A leucine lies exposed on a helix of the bacterial Clp protease adapter ClpS, with methionines nearby and a run of charged and polar residues along the same helix. A nanobody is modelled against this site. Every structure here is computed, and every verdict on binding rests on a prediction for the interface, not on a measurement.

The target sequence is: MTRKIQNQNSLDGQLSTAEKTETKSPSMYRVVLINDDYTPMDFVVWLIQTVFFKPEEEATLLMLDVHQKGRGICGIYPYDVARTKVMQVKELTQKHEHPLECIMEVET

The starting nanobody is: QLQLVESGGGLVQAGGSMRLSCAASGSISNDLMGWHRQAPGKQRELVAAILYSETWYDDSVKGRFTISRDNTKNTVYLQMNSLKVEDTAVYYCARIRVSPWEPDYWGQGTQVTVSS

This is the structural model for those sequences.
């Protein structure tokens, strides 16, 4: 039982409220790399190519955005794909022991 | 082996325009080329870069500076418009290796001085 839900004694919406509350079109999400002063630049280029499938020249200029501007947008995806990309980045940065941060934000 | 020679610098009033050229002794058509600048007492910073058809600009110059190149002349240009006193610096052309990341050839620099 549960718990801290307000006591709504209405019996109207017997069909799953999930249908009503979740019929909104899902937002798109941008996946963003955040600069640090420790992660090697060539690792960042390799990571962008590997996870986000960008050719070297595009990955290189994106790395420049991260390094010089503090952040770079690597792609825009539906929620589940964006979450997977963030997880893939975290796995690789942990495996290679680099502090590079990756986040996702709602694309507006 | 690869030599880069900058030219076109000098004195210009604020609000003015200037175009820098970087002549390379060999082909640079497949290379990442960048313009860096170093103001007095500051570290050298990348302000613009070009790789094939892709360009990049530091926010401090975006909309005012345009990097381009002419592969038939092995030359990279930096068109600088709406110049500000804070643009005063020695400007360097460089070829930048991508993997590993490091500039491997530099020009000698050309002074740009923007007077108020």
């Amino acid at each position: 039982m549960t718990r801290k839900i307000q006591n709504q004694n209405s019996l109207d919406g017997q069909l799953s409220t999930a249908e009503k509350t979740e019929t909104k079109s899902p937002s798109m999400y941008r996946v963003v790399l955040i600069n640090d002063d420790y992660t090697p630049m060539d690792f960042v280029v390799w990571l962008i190519q590997t996870v986000f499938f960008k050719p070297e020249e595009e990955a290189t200029l994106l790395m420049l955005d991260v390094h010089q501007k503090g952040r770079g947008i690597c792609g825009i995806y539906p929620y589940d794909v964006a979450r997977t990309k963030v997880m893939q980045v975290k796995e690789l940065t942990q495996k290679h022991e680099h502090p590079l941060e990756c986040i996702m934000e709602v694309e507006t | 082996q690869l030599q880069l020679v900058e030219s076109g610098g000098g004195l210009v009033q604020a609000g003015g325009s200037m175009r820098l050229s970087c002549a390379a002794s060999g082909s640079i058509s497949n290379d990442l080329m960048g313009w860096h600048r170093q103001a007095p007492g500051k570290q050298r910073e990348l302000v613009a870069a070009i790789l094939y058809s892709e360009t990049w600009y530091d926010d401090s110059v975006k909309g005012r500076f345009t990097i381009s190149r002419d592969n038939t002349k092995n030359t990279v240009y930096l068109q600088m418009n709406s110049l500000k006193v804070e643009d005063t610096a020695v400007y360097y052309c460089a070829r930048i290796r991508v993997s590993p990341w490091e500039p491997d050839y530099w020009g000698q620099g050309t002074q740009v001085t923007v007077s108020s």

Numbering is sequential along each chain and follows no antibody scheme. That target leucine, Leu64, meets the binder's framework Leu46, CDR2 Trp56 and CDR3 Trp101. CDR2 follows the target helix from Glu57 to Lys69, while CDR3 reaches target Met41. Each variant is compared with the template, the best design so far, which is initially the starting nanobody.

Trp101Ile replaces the CDR3 indole that rests against target Met41, Met63 and Leu64. The variant is a poorer predicted binder. It cannot be placed reliably on the target, so its contacts are unknown. Isoleucine branches close to the backbone, which may suit this loop badly.

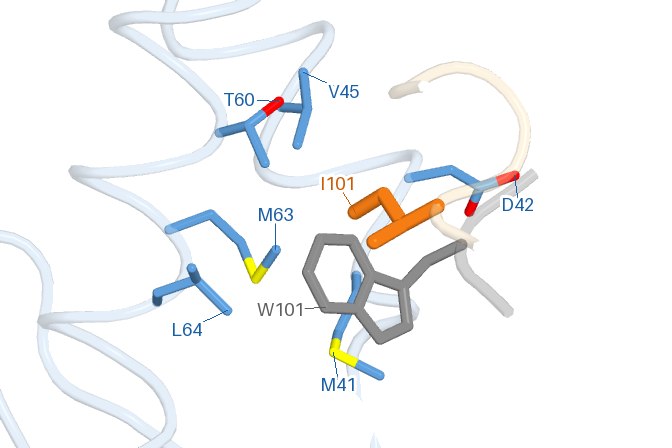
Trp101Ile beside target Met41, Met63 and Leu64, with the old side chain gray, the new one orange and target residues blue. Each close-up shows one of several predicted models, with close polar atoms joined by dashes; the discussion ignores those that don't recur across predictions.

Tyr57Asp and Val98Thr come together. The backbone of binder Tyr57 hydrogen-bonds to target Lys69, and Val98 lies against target Thr60. The result is an equally good predicted binder, more or less, and the template stays. Asp57 keeps the backbone bond, while Thr98 only grazes target Asp42 and Thr60. Binder Leu51 and Glu54 gain contacts with target Thr60 and Glu58, respectively, but Leu46 loses its backbone bond to target Gln68. Gains and losses may cancel.

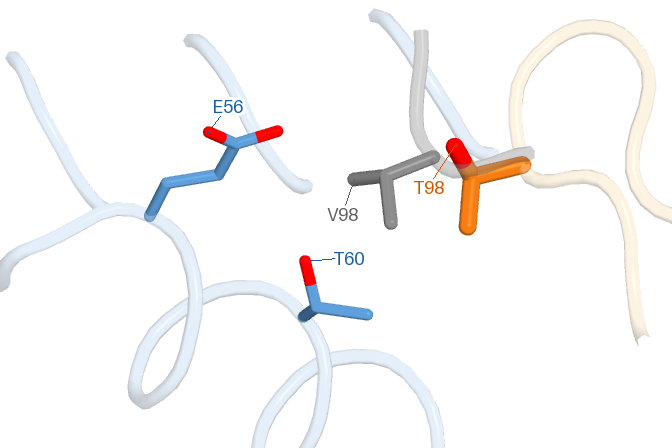
Val98Thr with target Glu56 and Thr60.

Glu54Tyr puts an aromatic ring in CDR2, where the glutamate leans on target Leu61. This makes a poorer predicted binder. No dependable arrangement of the complex emerges, perhaps because the long, rigid ring fits awkwardly against the helix.

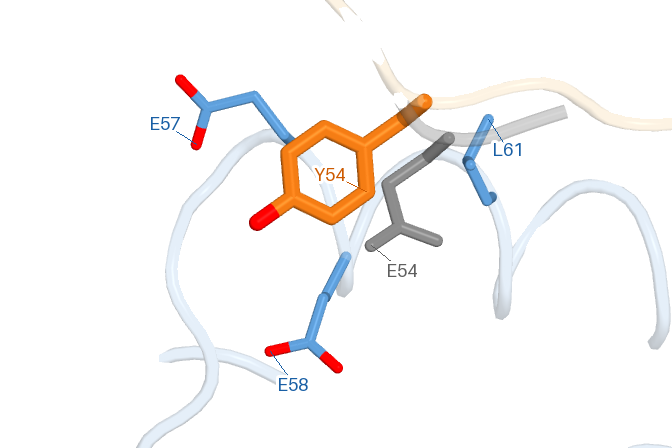
Glu54Tyr near target Glu57, Glu58 and Leu61.

Trp56Arg changes a residue that spans target Leu61, Leu64, Gln68 and Lys69 and hydrogen-bonds to Asp65. The arginine variant is a poorer predicted binder, and its placement is uncertain. Arginine could in principle pair with the aspartate, but it probably cannot cover the leucines as a broad indole does.

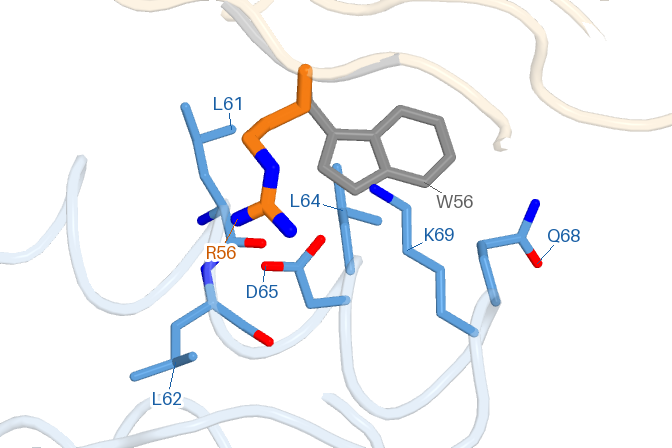
Trp56Arg laid onto the template's pose, with target Leu61, Leu64, Asp65, Gln68 and Lys69.

Trp56Pro exchanges the same helix-spanning indole for a small ring tied to the backbone. It too gives a poorer predicted binder, with no trustworthy model of the complex. Proline offers neither the reach nor the hydrogen-bond donor of tryptophan, and it may also distort the strand.

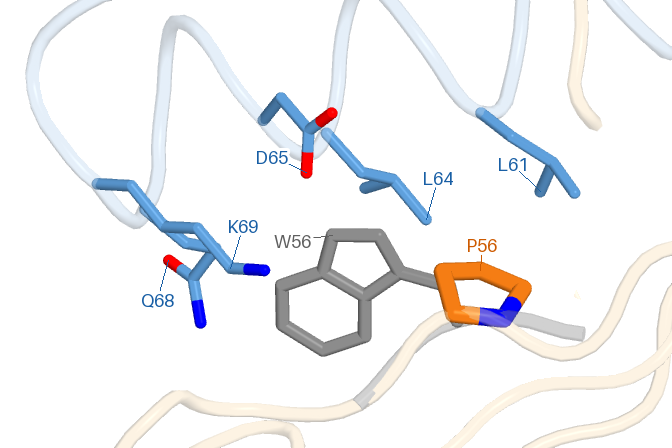
Trp56Pro laid onto the template's pose, facing target Leu61, Leu64 and Asp65.

Pro100His alters a CDR3 residue that only brushes target Asp42. A poorer predicted binder results, and its position on the target is unresolved. With so little contact to lose, the proline may matter mainly for the shape of the loop.

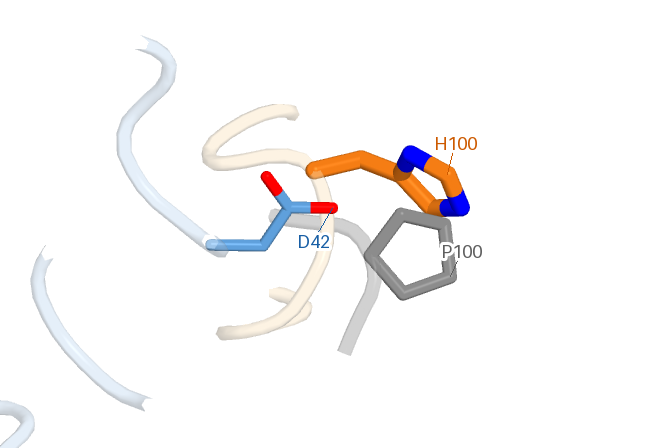
Pro100His laid onto the template's pose, next to target Asp42.

Glu54Leu replaces the glutamate on target Leu61 with a hydrophobic residue of similar size. This variant is a far better predicted binder and becomes the template. Leu54 contacts target Glu57, Glu58 and Leu61, and binder Asp58 gains a hydrogen bond to target Gln68. Leucine probably relieves repulsion from the two target glutamates while nestling against their carbon stems. Tyrosine also removes the charge, so shape seems to count as well.

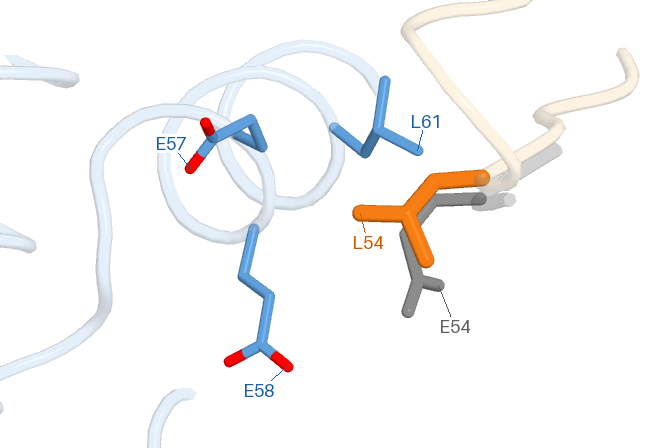
Glu54Leu with target Glu57, Glu58 and Leu61.

On the Leu54 template, Trp56Tyr offers a smaller aromatic in place of the indole that covers target Leu61 and Leu64 and bonds to Asp65. It is a far poorer predicted binder and finds no convincing fit. A ring and a donor apparently do not suffice without tryptophan's size and geometry.

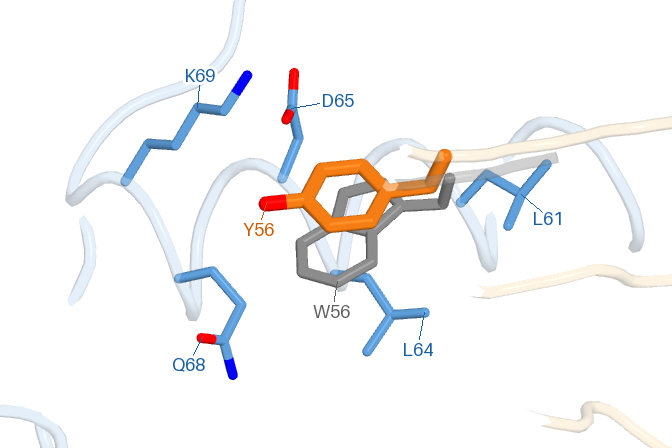
Trp56Tyr opposite target Leu61, Leu64, Asp65, Gln68 and Lys69.

Pro100Ala removes the proline ring that skims target Asp42. The outcome is a much poorer predicted binder. Ala100 makes no lasting target contact, and binder Leu46 and Asp58 lose their hydrogen bonds to target Gln68, although Leu46 now rests against it. Since a small and a large replacement both do harm, proline's restraint on the backbone is the likely asset.

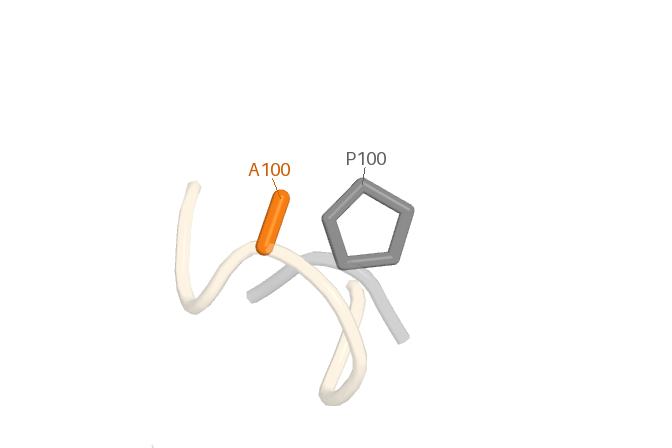
Pro100Ala, with the old binder laid onto the new pose and no target residue near enough to draw.

Trp101Gly strips away the side chain lying on target Met41, Met63 and Leu64. The variant is a better predicted binder, so Gly101 joins Leu54 in the template. Glycine hardly reaches target Met41, but binder Val98 shifts onto that methionine from target Thr60, which binder Leu51 now contacts. Target Gln68 trades its hydrogen bonds with binder Leu46 and Asp58 for packing against Leu46. Glycine's small size and flexibility may let CDR3 settle in a way that tryptophan and isoleucine do not allow.

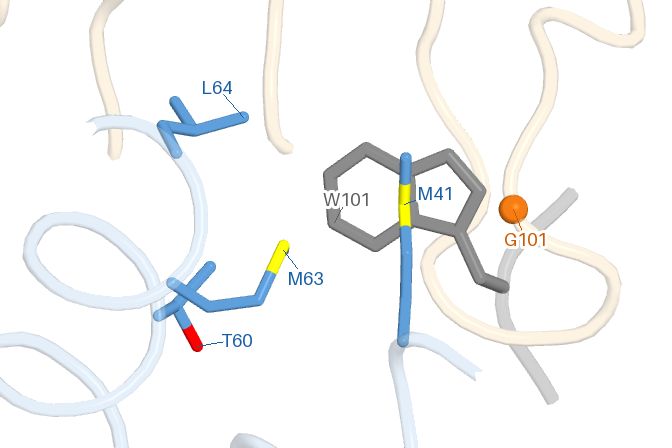
Trp101Gly with target Met41, Thr60, Met63 and Leu64.

Gly101Lys is paired with Glu102Gly. The original glycine lightly touches target Met41, and the glutamate has no consistent partner. Together they yield a poorer predicted binder. Lys101 also just grazes the methionine and Gly102 has no stable contact, so the contacts do not explain the decline, and neither mutation can be blamed alone.

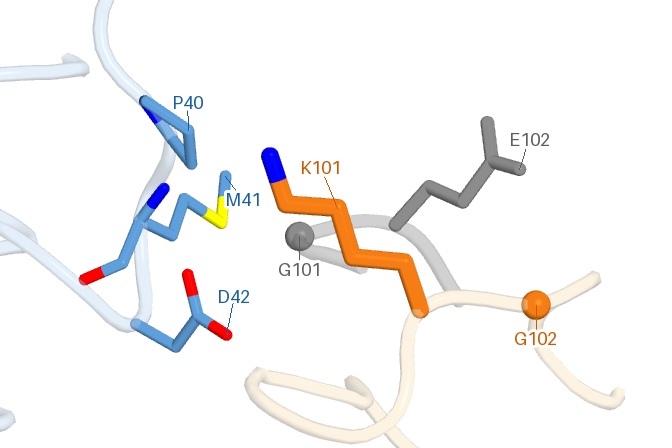
Gly101Lys and Glu102Gly near target Pro40, Met41 and Asp42, with the old binder laid onto the new pose.

Ala49Ser adds a hydroxyl to a CDR2 residue in marginal contact with target Leu64. This is a far poorer predicted binder, lacking a reliable bound structure. A polar group may be costly to bury beside the leucine, or it may disturb the nanobody's own packing.

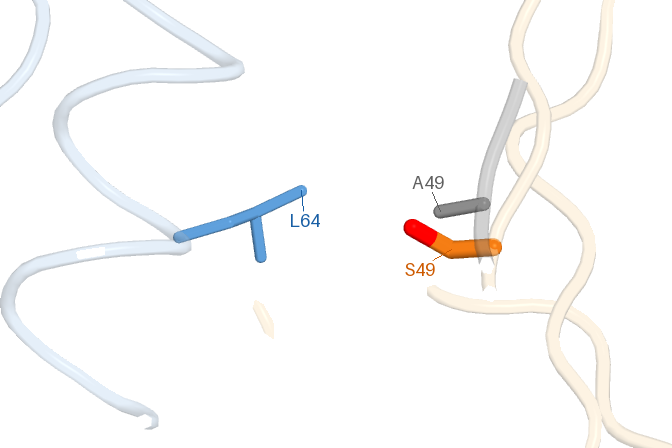
Ala49Ser beside target Leu64.

Thr55Ile and Trp56Tyr change neighbours: the threonine just reaches target Leu61, while the tryptophan stretches from there to Lys69. The pair makes a much poorer predicted binder that cannot be positioned with confidence. Trp56Tyr is damaging by itself on an earlier template and could account for this, leaving the effect of Ile55 unknown.

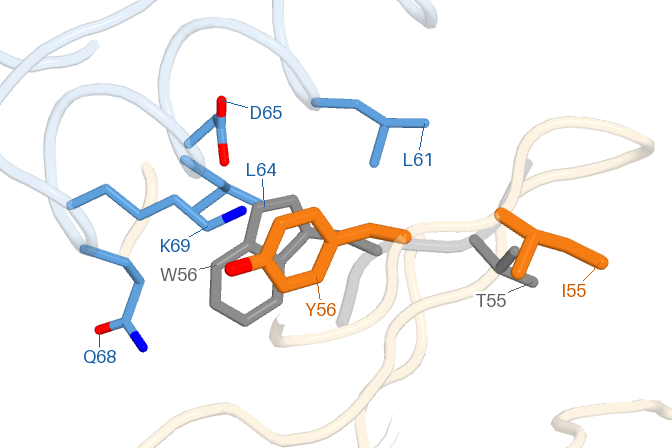
Thr55Ile and Trp56Tyr with target Leu61, Leu64, Asp65, Gln68 and Lys69.

Gly101Tyr places a ring where glycine skims target Met41. The variant is a far poorer predicted binder. Tyr101 lies against target Met41, Met63 and Leu64, but binder Val98 leaves target Met41 and Asp42 for Thr60, and binder Ser99 no longer packs against target Asp42. The ring seems to win its contacts at its neighbours' expense.

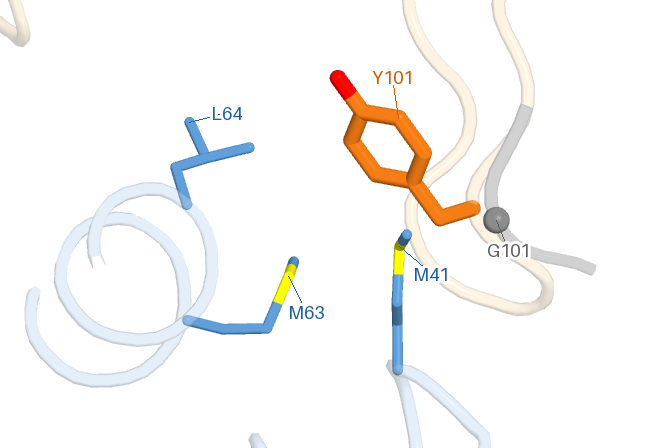
Gly101Tyr with target Met41, Met63 and Leu64.

Gly101Phe puts a ring without a hydroxyl at the same glycine beside target Met41. Again the result is a far poorer predicted binder. Phe101 touches the same residues as tyrosine, and binder Val98 and Ser99 lose the same packing. This points to bulk rather than the hydroxyl as the problem.

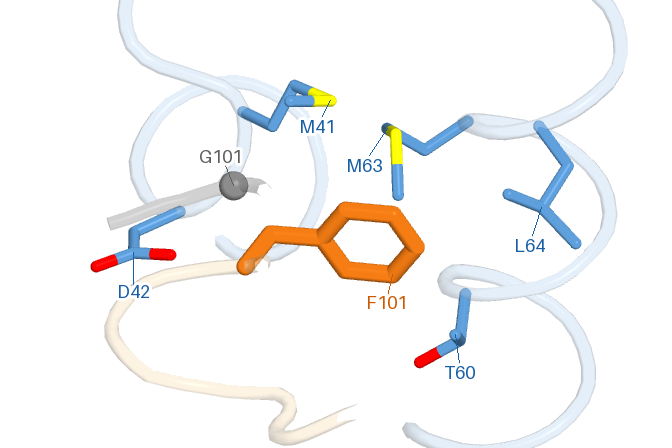
Gly101Phe with target Met41, Asp42, Met63 and Leu64.

Leu51Tyr comes with Asp104Glu. The CDR2 leucine sits against target Glu57 and Thr60, whereas the CDR3 aspartate has no persistent target contact. The combination is a better predicted binder, and both mutations enter the template. Tyr51 keeps the leucine's partners and adds packing and a hydrogen bond with target Glu56. Binder Leu32 gains contact with target Thr60, while Ser99 loses a hydrogen bond to target Asp42. Glu104 finds no regular partner, so tyrosine's longer, polar-tipped side chain is a plausible cause, but no variant separates the two.

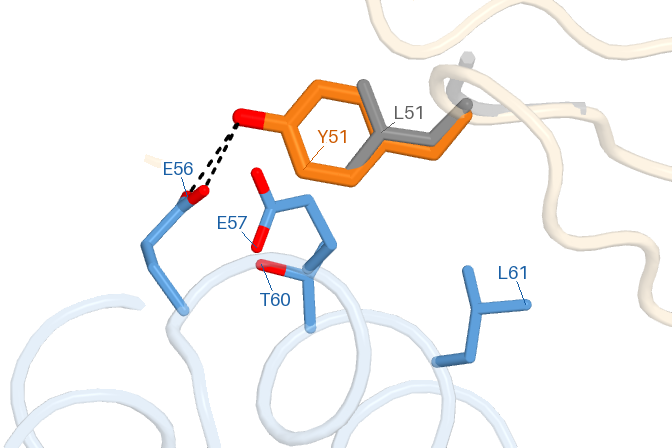
Leu51Tyr with target Glu56, Glu57, Thr60 and Leu61.

Pro103Asn replaces a CDR3 proline that has no sustained contact with the target. The variant is neither a better nor a poorer predicted binder to any clear degree, and the template is kept. Asn103 likewise stays out of the interface, suggesting that this part of the loop needs less restraint than position 100.

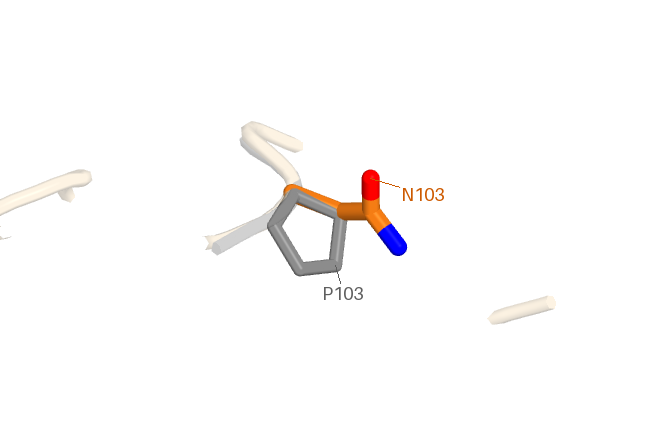
Pro103Asn, with no target residue near enough to draw.

The best design overall carries Leu51Tyr, Glu54Leu, Trp101Gly and Asp104Glu. It is a far better predicted binder than the start, and its interface is modelled with confidence.

Its sequence is: QLQLVESGGGLVQAGGSMRLSCAASGSISNDLMGWHRQAPGKQRELVAAIYYSLTWYDDSVKGRFTISRDNTKNTVYLQMNSLKVEDTAVYYCARIRVSPGEPEYWGQGTQVTVSS

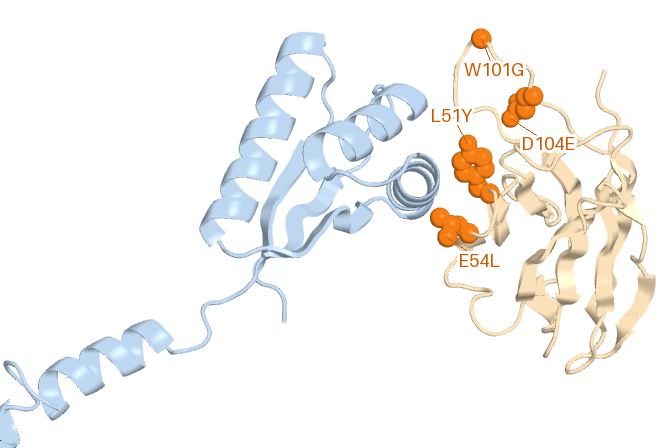
The whole final complex, with the target pale blue, the binder pale orange and the side chains that differ from the start as orange spheres.

The predictions favor a binder whose CDR2 carries the interface along the target helix. They call for tryptophan at 56 to cover target Leu61 and Leu64 and bond to Asp65, and a moderately sized aliphatic residue at 54 beside target Glu57 and Glu58. Tyrosine at 51, tested only alongside Glu104, extends the contact to target Glu56. Binder Leu32 and Leu46 flank target Leu64, and binder Asp59 forms a salt bridge with target Lys69. In CDR3, the predictions prefer proline at 100 and glycine at 101, with Val98 lying on target Met41, Asp42 and Met63. They argue against glutamate or tyrosine at binder position 54, serine at 49, replacing Trp56 or Pro100, and bulk at 101, even when that bulk makes hydrophobic contacts of its own.